At the heart of this site is a tyrosine, sitting on a strand whose backbone is open to hydrogen bonding with a partner. It belongs to our target, a bacterial DUF4867 domain-containing protein.

Target sequence: MSNFDEIKKANPDKTIYDVNSDEFADFGLVYKQYDLSKVTSYMDSQVKIPSDHNDYIPDDETIENDAAIKQIAADVYAGMPISAGPCMGQSTSFSAIEFHQGSEVNITFTDVVMVLGKRQDIHNYEYNAEEHAKLFFVPRGTVFEMYSDTLHYSPCKVDDSGFKAIVMVLQGTNQPLPDGFKATNKMIVKQNKFQMAHAVRTDKIAQGILPGVKGKLIDIKPIQN

The starting design, a 63-residue helical minibinder: MSFEEAMDLLRSVFSDDDPDNDDAFAELVDQLMSMSPGDLIRVFRSMSPVQLRYFLRRLRRRR

Backbone model:
């Protein structure tokens, strides 16, 4: 039984699509032409998955200088500078949404479930994830683009070892806002980062992030082996 | 500052989920200036190579 079959069996109340299915076309693109062998060796040897939290390093020079990463950057971002770095941890829930101007590319080094939405379904700073979000199984070794209007959050792990991915975004994304920054869009939390949280994230809400993610929390039960 | 307190700040620095991680970074840098050399070494040795490179890049960006 494949891990895709196993994660669906563990989550019988949810519809989980294969990222290679037609349902993903509204959210992004999958790329199959890149040789990931060198960057995979780096991620396997140098990037460890934390056992009880998530880490994210938005720019890592070794990843950014990798030949496959440079090819993806050229093909997707057409000469705009990018940041690339590892994201890894133990997340199982869609407790926030975010989007960026410009696409985000993820490269998986574990199987993951991605919970994805569309910006068009945000109304008056509310997004009902229970009604609108779609779930995608992404096998390890996948390069996928999420369009600028695709709502996303951290990957959900498929098994107890956790998740590990590279995140690519336009350079400057996730950096602090400039001193004296003012805007009317209440979702802005960092440079090129638009976020809202689910009510369960009392930590984020206490820090001023809007509690705009509505509906029952989407929580993925990992495979138990 | 104790080693344990510095490690709590460092975890916040590397968390995408903590919107106050810029404040945690600034507080950690300020407090490292008062730590013993032994505790400083322990803090820097606690970081993975990827974390350390990012931390040092972030220090340079403060300018």
């Amino acid at each position: 039984m494949s891990n895709f079959d196993e994660i669906k069996k563990a989550n019988p109340d949810k519809t989980i699509y294969d990222v290679n299915s037609d349902e993903f076309a509204d959210f992004g693109l999958v790329y199959k032409q890149y040789d990931l062998s060198k960057v995979t060796s780096y991620m396997d040897s140098q990037v460890k998955i934390p056992s009880d939290h998530n880490d994210y390093i938005p720019d890592d020079e070794t990843i950014e200088n990798d030949a496959a990463i440079k090819q993806i950057a050229a093909d997707v971002y057409a000469g705009m500078p990018i940041s690339a770095g590892p994201c890894m941890g133990q997340s199982t829930s869609f407790s926030a949404i975010e989007f960026h101007q410009g696409s985000e590319v993820n490269i998986t080094f574990t199987d993951v479930v991605m919970v994805l939405g569309k910006r068009q379904d945000i109304h008056n700073y509310e997004y009902n994830a229970e009604e609108h979000a779609k779930l995608f199984f992404v096998p390890r070794g996948t390069v996928f683009e999420m369009y600028s209007d695709t709502l996303h959050y951290s990957p959900c792990k498929v098994d107890d070892s956790g998740f590990k991915a590279i995140v690519m975004v336009l350079q400057g994304t996730n950096q602090p806002l400039p001193d004296g920054f003012k805007a009317t869009n209440k979702m802005i939390v960092k440079q090129n980062k638009f976020q809202m949280a689910h009510a369960v994230r009392t930590d984020k809400i206490a820090q001023g992030i809007l509690p705009g993610v509505k509906g029952k929390l989407i929580d993925i039960k990992p495979i138990q082996n | 500052m104790s080693f344990e307190e510095a490690m709590d700040l460092l975890r916040s620095v590397f968390s995408d989920d903590d919107p106050d991680n810029d404040d945690a970074f600034a507080e950690l840098v300020d407090q490292l200036m008062s730590m013993s050399p032994g505790d400083l070494i322990r803090v820097f040795r606690s970081m993975s190579p990827v974390q350390l490179r990012y931390f040092l890049r972030r220090l340079r960006r403060r300018r």

All structures and binding effects here are computed predictions, not experimental findings. Each mutant changes the binder and is compared with the parent sequence, meaning the best design so far.

## Mutant 1: D17P

The binder's loop residue Asp17 forms salt bridges with target Arg201 and Lys204, and hydrogen bonds with Tyr153 and, through its backbone, Lys204. Does D17P improve binding?

Prediction: No, binding declines. The mutant has no reliable placement on the target. Proline removes the negative charge and restricts the backbone, and either could be responsible.

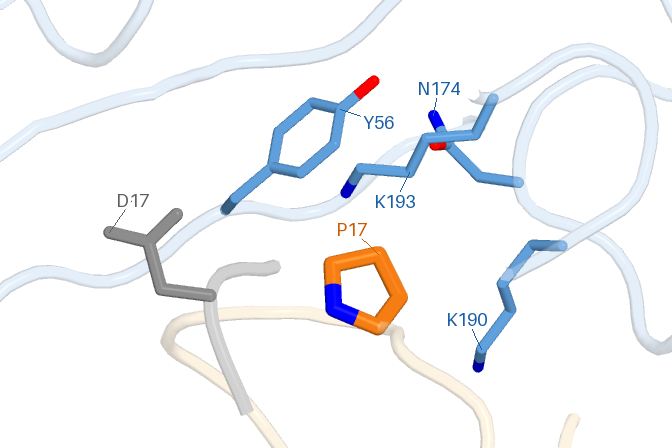
D17P near target Tyr56, Asn174, Lys190 and Lys193, with the old binder overlaid on the new pose (old side chain gray, new orange, target blue). In every panel, a dashed line is a polar contact in that particular model; only those that persist from model to model count as bonds in the text.

## Mutant 2: D16M

In the same loop, Asp16 rests against target Tyr56. Will the target be bound less tightly after D16M?

Prediction: Yes, less tightly. The pose becomes too uncertain to read contacts from. A long, flexible methionine may be a poor fit beside the target's strand.

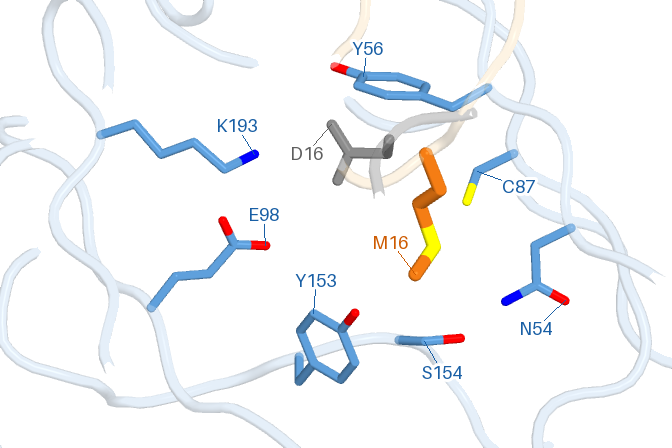
D16M with target residues including Asn54, Tyr56, Tyr153 and Lys193.

## Mutant 3: D16N

Asparagine keeps the shape that Asp16 presents to target Tyr56, without the charge. What should we expect D16N to do to binding strength?

Prediction: Probably weaken it. Again, no dependable pose emerges. Perhaps the charge helps position this loop, and asparagine offers nothing in exchange.

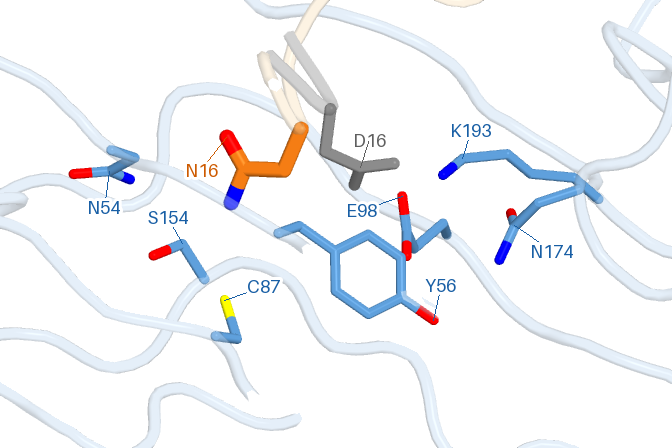
D16N with target residues including Asn54, Tyr56, Asn174 and Lys193.

## Mutant 4: R53V

Arg53, on binder helix 4, hydrogen-bonds to target Tyr42 and forms a salt bridge with Asp60. How does R53V affect the favourability of binding?

Prediction: It goes down. The binder's position is left in doubt. Short, nonpolar valine presumably cannot engage this polar patch, and its branching suits a helix less well.

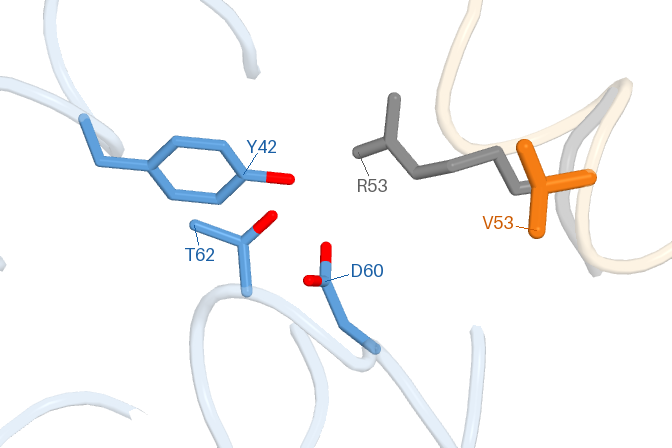
R53V beside target Tyr42, Asp60 and Thr62.

## Mutant 5: D20Y

Back in the binder's loop, Asp20 hydrogen-bonds to target Gln207. Does the D20Y version bind better than the parent sequence?

Prediction: Yes, binding improves. Tyr20 lies against target Pro58, Asp59, Asn174 and Gln175, and hydrogen-bonds to Asp59. A broad ring with a polar tip probably suits this mixed surface.

The interface also shifts. Binder Phe14, Pro19 and Pro49 gain contact with target Asp55, Pro58 and Gln46 respectively, while losses include binder Arg53's salt bridge to target Asp60. D20Y is carried forward.

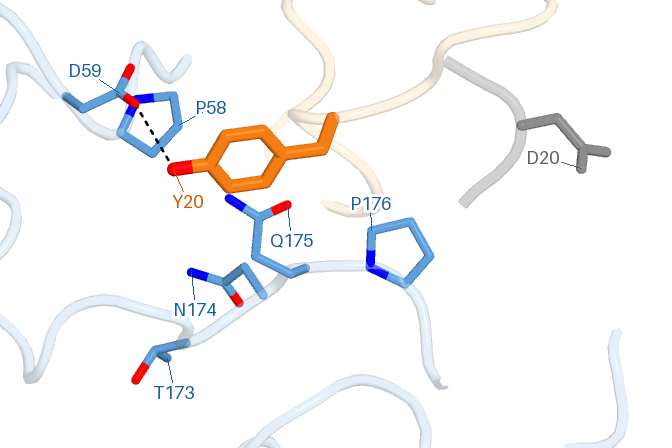
D20Y near target Pro58, Asp59, Asn174 and Gln175, with the old binder overlaid on the new pose.

## Mutant 6: F14L

Phe14, on binder helix 1, sits against target Asp55 and Ile57, and its backbone hydrogen-bonds to that of Tyr56. Does F14L loosen the binder's hold?

Prediction: Yes, by a large margin. No trustworthy pose remains. Leucine is hydrophobic too, so the ring's size and flatness probably matter, perhaps by holding the backbones together.

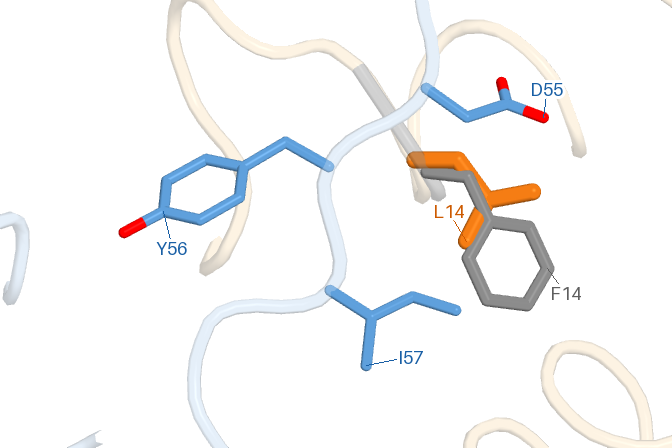
F14L beside target Asp55, Tyr56 and Ile57.

## Mutant 7: P19N

The binder's loop residue Pro19 nestles against target Tyr56, Pro58 and Asn174. What, if anything, will P19N do to binding?

Prediction: Probably weaken it. Asn19 hydrogen-bonds to the backbone of target Tyr56, but proline's packing disappears, as do binder Asp18's salt bridge to target Lys190 and binder Tyr20's bond to target Asp59. Proline may both fill space and organise its neighbours.

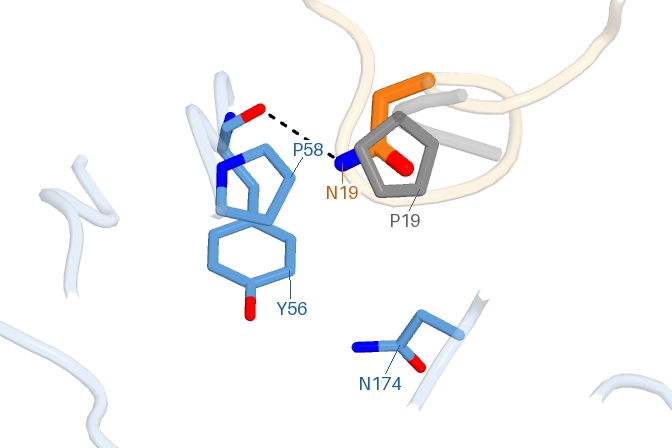
P19N with target Tyr56, Pro58 and Asn174.

## Mutant 8: Y54R

Tyr54, on binder helix 4, covers target Ile57 and Pro58. How does the favourability of binding change with Y54R?

Prediction: It drops sharply. The binder can no longer be placed with any certainty. A charged, flexible arginine is likely a poor substitute for a ring over these nonpolar side chains.

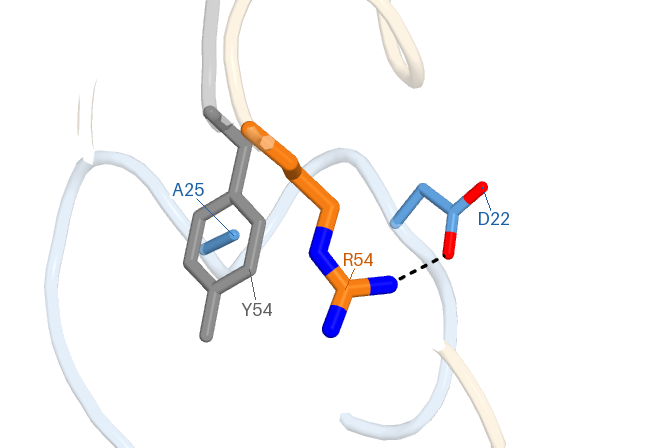
Y54R near target Asp22 and Ala25, with the old binder overlaid on the new pose.

## Mutant 9: R53K

On helix 4, Arg53 now hydrogen-bonds to target Tyr42 and Gln46. Is binding improved in the R53K version?

Prediction: No, it is on a par. Lys53 only grazes target Thr62, and binder Pro49 and Val50 lose contact with target Gln46. A salt bridge gained between binder Arg61 and target Asp59 may compensate. The parent sequence keeps arginine.

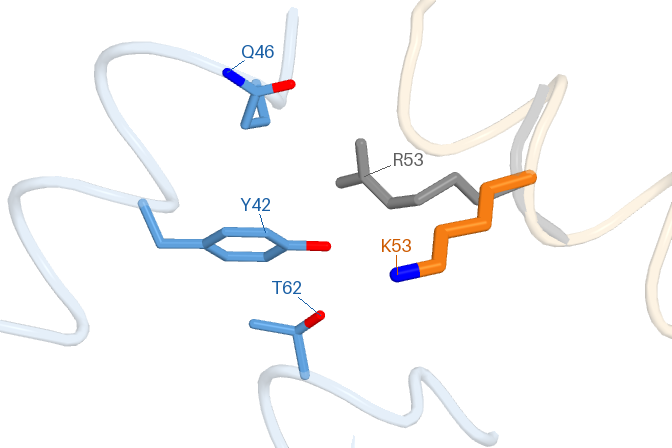
R53K with target Tyr42, Gln46 and Thr62.

## Mutant 10: D16P

In the current parent sequence, loop residue Asp16 touches and hydrogen-bonds to target Asn54. Will the target be held less tightly after D16P?

Prediction: No, more tightly. Pro16 gives up that hydrogen bond but lies along target Asn54, Asp55 and Tyr56, while binder Gln51 loses contact with target Ile57. The compact ring probably fits the strand and stiffens the loop in a useful shape, which methionine and asparagine would not. D16P joins D20Y in the parent sequence.

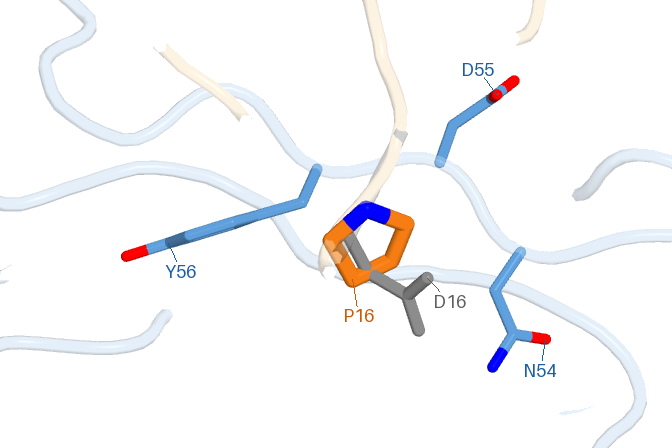
D16P beside target Asn54, Asp55 and Tyr56.

## Mutant 11: P16S

Serine now replaces the loop proline that lies along target Asn54, Asp55 and Tyr56. What would P16S do to the strength of binding?

Prediction: Probably reduce it. Ser16 touches only target Asn54, and binder Asp17 ends up near the like-charged target Asp203. This supports the idea that the position benefits from proline's ring and rigidity, beyond its small size.

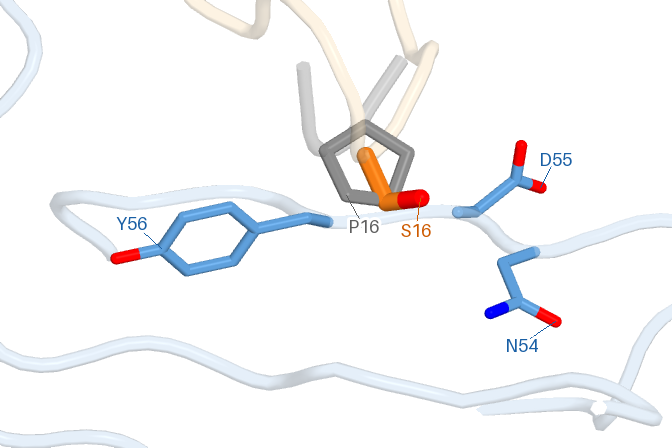
P16S beside target Asn54, Asp55 and Tyr56.

## Mutant 12: Q51R

Gln51, on binder helix 4, hydrogen-bonds to target Asp55. How is the thermodynamic favourability of binding affected by Q51R?

Prediction: It falls. Arg51 forms a salt bridge with target Asp55 and a hydrogen bond with His53, so its own contacts do not explain the result. Binder Tyr20 loses its packing against target Asp59, hinting that the longer side chain disturbs the fit elsewhere.

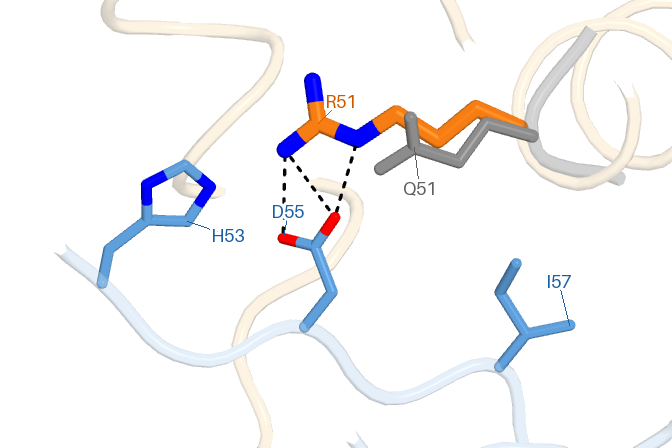
Q51R with target His53, Asp55 and Ile57.

## Mutant 13: R61H

Near the binder's C-terminus, Arg61 of helix 4 just brushes target Asp59. Does R61H improve on the parent sequence?

Prediction: No, binding is about the same. His61 makes no lasting contact with the target, and there was probably little to lose. Arginine stays.

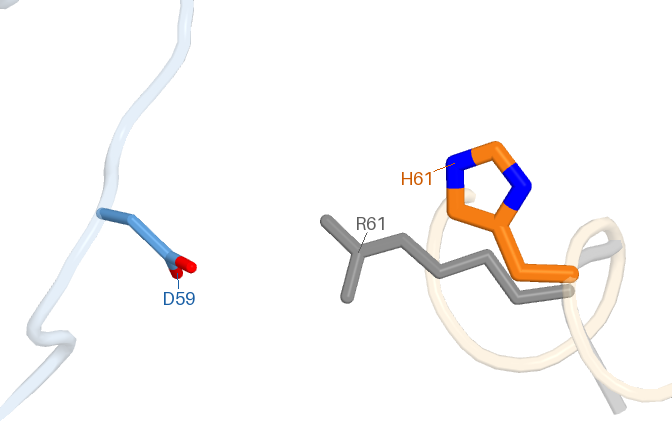
R61H with target Asp59.

## Mutant 14: V50A

Val50, early in binder helix 4, touches target Gln46, Val47 and Ile57, and shares a backbone hydrogen bond with Gln46. Will binding be looser after V50A?

Prediction: No, tighter. Ala50 keeps only the packing and backbone bond with target Gln46, but binder Gln51 now reaches target Ile57, and binder Tyr54 reaches target Asp59. Binder Arg57 loses its salt bridge to that aspartate. Small, helix-friendly alanine may let the helix settle more snugly. V50A is carried forward.

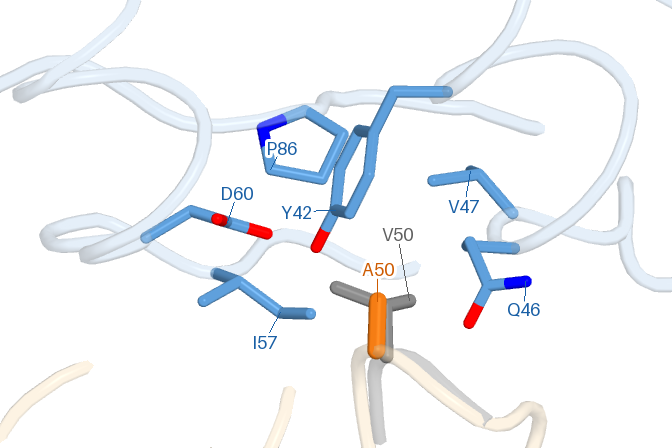
V50A with target residues including Gln46, Val47 and Ile57.

## Mutant 15: R53K

With Pro16 and Ala50 in place, binder Arg53 still hydrogen-bonds to target Tyr42 and Gln46. What should R53K do to binding in this setting?

Prediction: Probably nothing. Lys53 loses those bonds and merely skims target Glu61 and Thr62, while binder Arg57 regains its salt bridge to target Asp59. Taken with valine's result, this suggests that length or positive charge matters more than particular hydrogen bonds. The mutation is not kept.

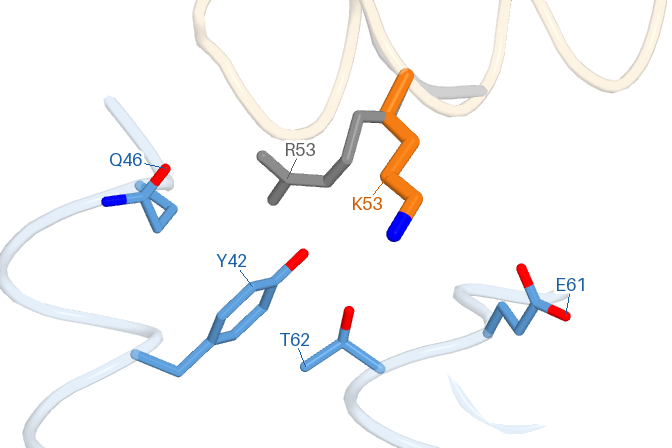
R53K with target Tyr42, Gln46, Glu61 and Thr62.

## Mutant 16: A24V

Ala24, on binder helix 2, has no persistent contact with the target. What happens to the favourability of binding with A24V?

Prediction: It is essentially unaffected. Val24 also stays clear of the target, which probably explains the indifference despite small shifts around target Asp59. Alanine remains.

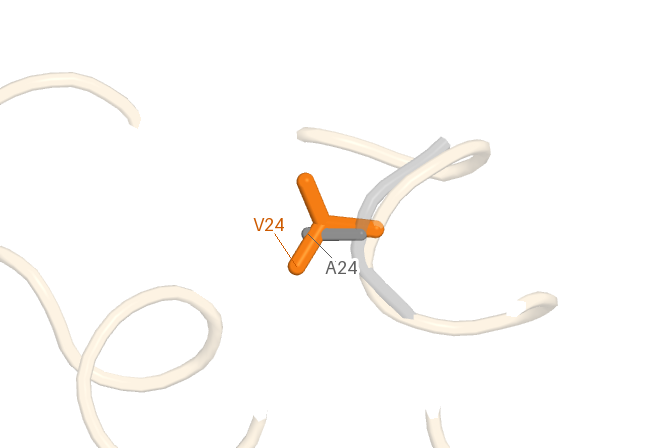
A24V, with no target residue close enough to draw.

## Mutant 17: D17Y

The binder's loop residue Asp17 now forms a salt bridge with target Lys204. Does the D17Y version have improved binding?

Prediction: No, binding weakens. Tyr17 hydrogen-bonds to target Arg201 and leans on Lys204, but the salt bridge is gone, and binder Tyr20 and Ala50 lose some packing. Since proline also fares worse here, negative charge seems the best match for this basic patch.

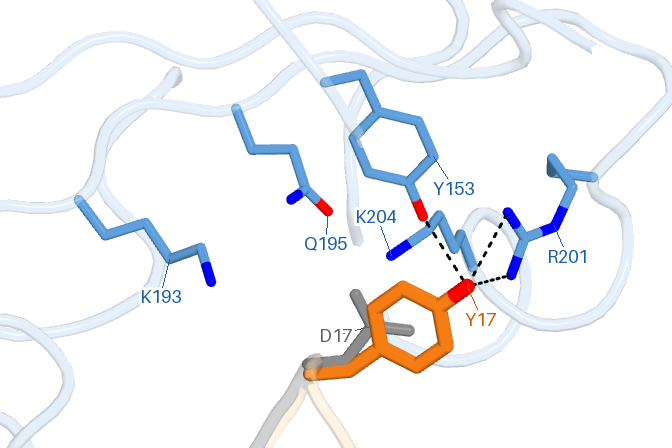
D17Y with target residues including Tyr153, Arg201 and Lys204.

## Mutant 18: Q51D

Gln51 of binder helix 4 hydrogen-bonds to target Asp55 and touches Ile57. Will the target be bound less tightly after Q51D?

Prediction: Yes, far less tightly. No convincing pose is found. Aspartate would bring a negative charge close to target Asp55, making repulsion a likely cause. With arginine also unfavourable, a neutral, medium-length side chain appears to fit best.

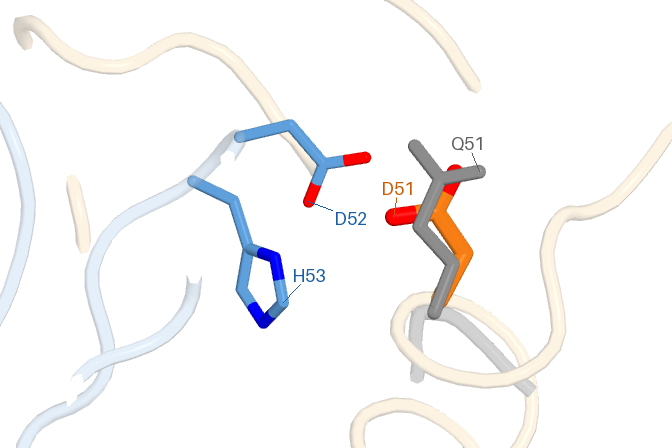
Q51D near target Asp52 and His53, with the old binder overlaid on the new pose.

## The best design

The best design is D16P/D20Y/V50A. It is predicted to bind far better than the starting design, and its interface is modelled with confidence.

Final sequence: MSFEEAMDLLRSVFSPDDPYNDDAFAELVDQLMSMSPGDLIRVFRSMSPAQLRYFLRRLRRRR

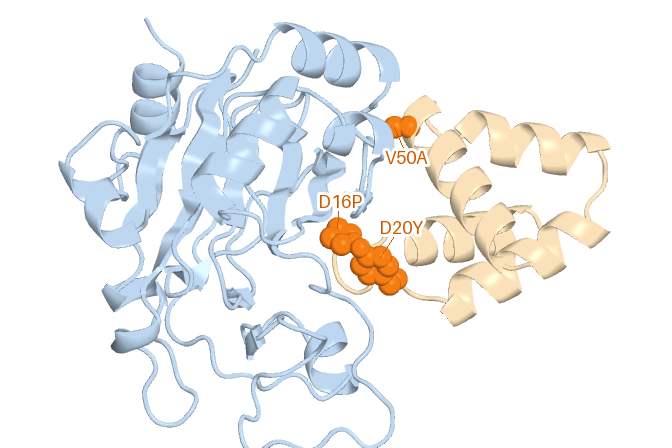
The final complex, with the target pale blue, the binder pale orange and the side chains of D16P/D20Y/V50A as orange spheres.

## What this target wants

The predictions favour a binder that covers the target from Asn54 to Asp59 with rings. Binder Phe14 and Tyr54 both meet target Ile57, and the replacement tried at each is very costly. In the binder's loop, the preference is for prolines at 16 and 19 against target Tyr56, tyrosine at 20 over target Pro58 and Asp59, and an acidic residue at 17 facing target Lys204.

On binder helix 4, the predictions favour small alanine at 50, neutral glutamine at 51 and a long, positive side chain at 53. Binder positions 24 and 61 tolerate the mutations tried.

The changes to avoid are removing the aromatic rings or loop prolines, neutralising position 17, putting either charge at 51, and placing valine at 53. A new hydrogen bond or salt bridge is no guarantee of progress: binder Asn19, Arg51 and Tyr17 each make one, yet each lowers predicted affinity.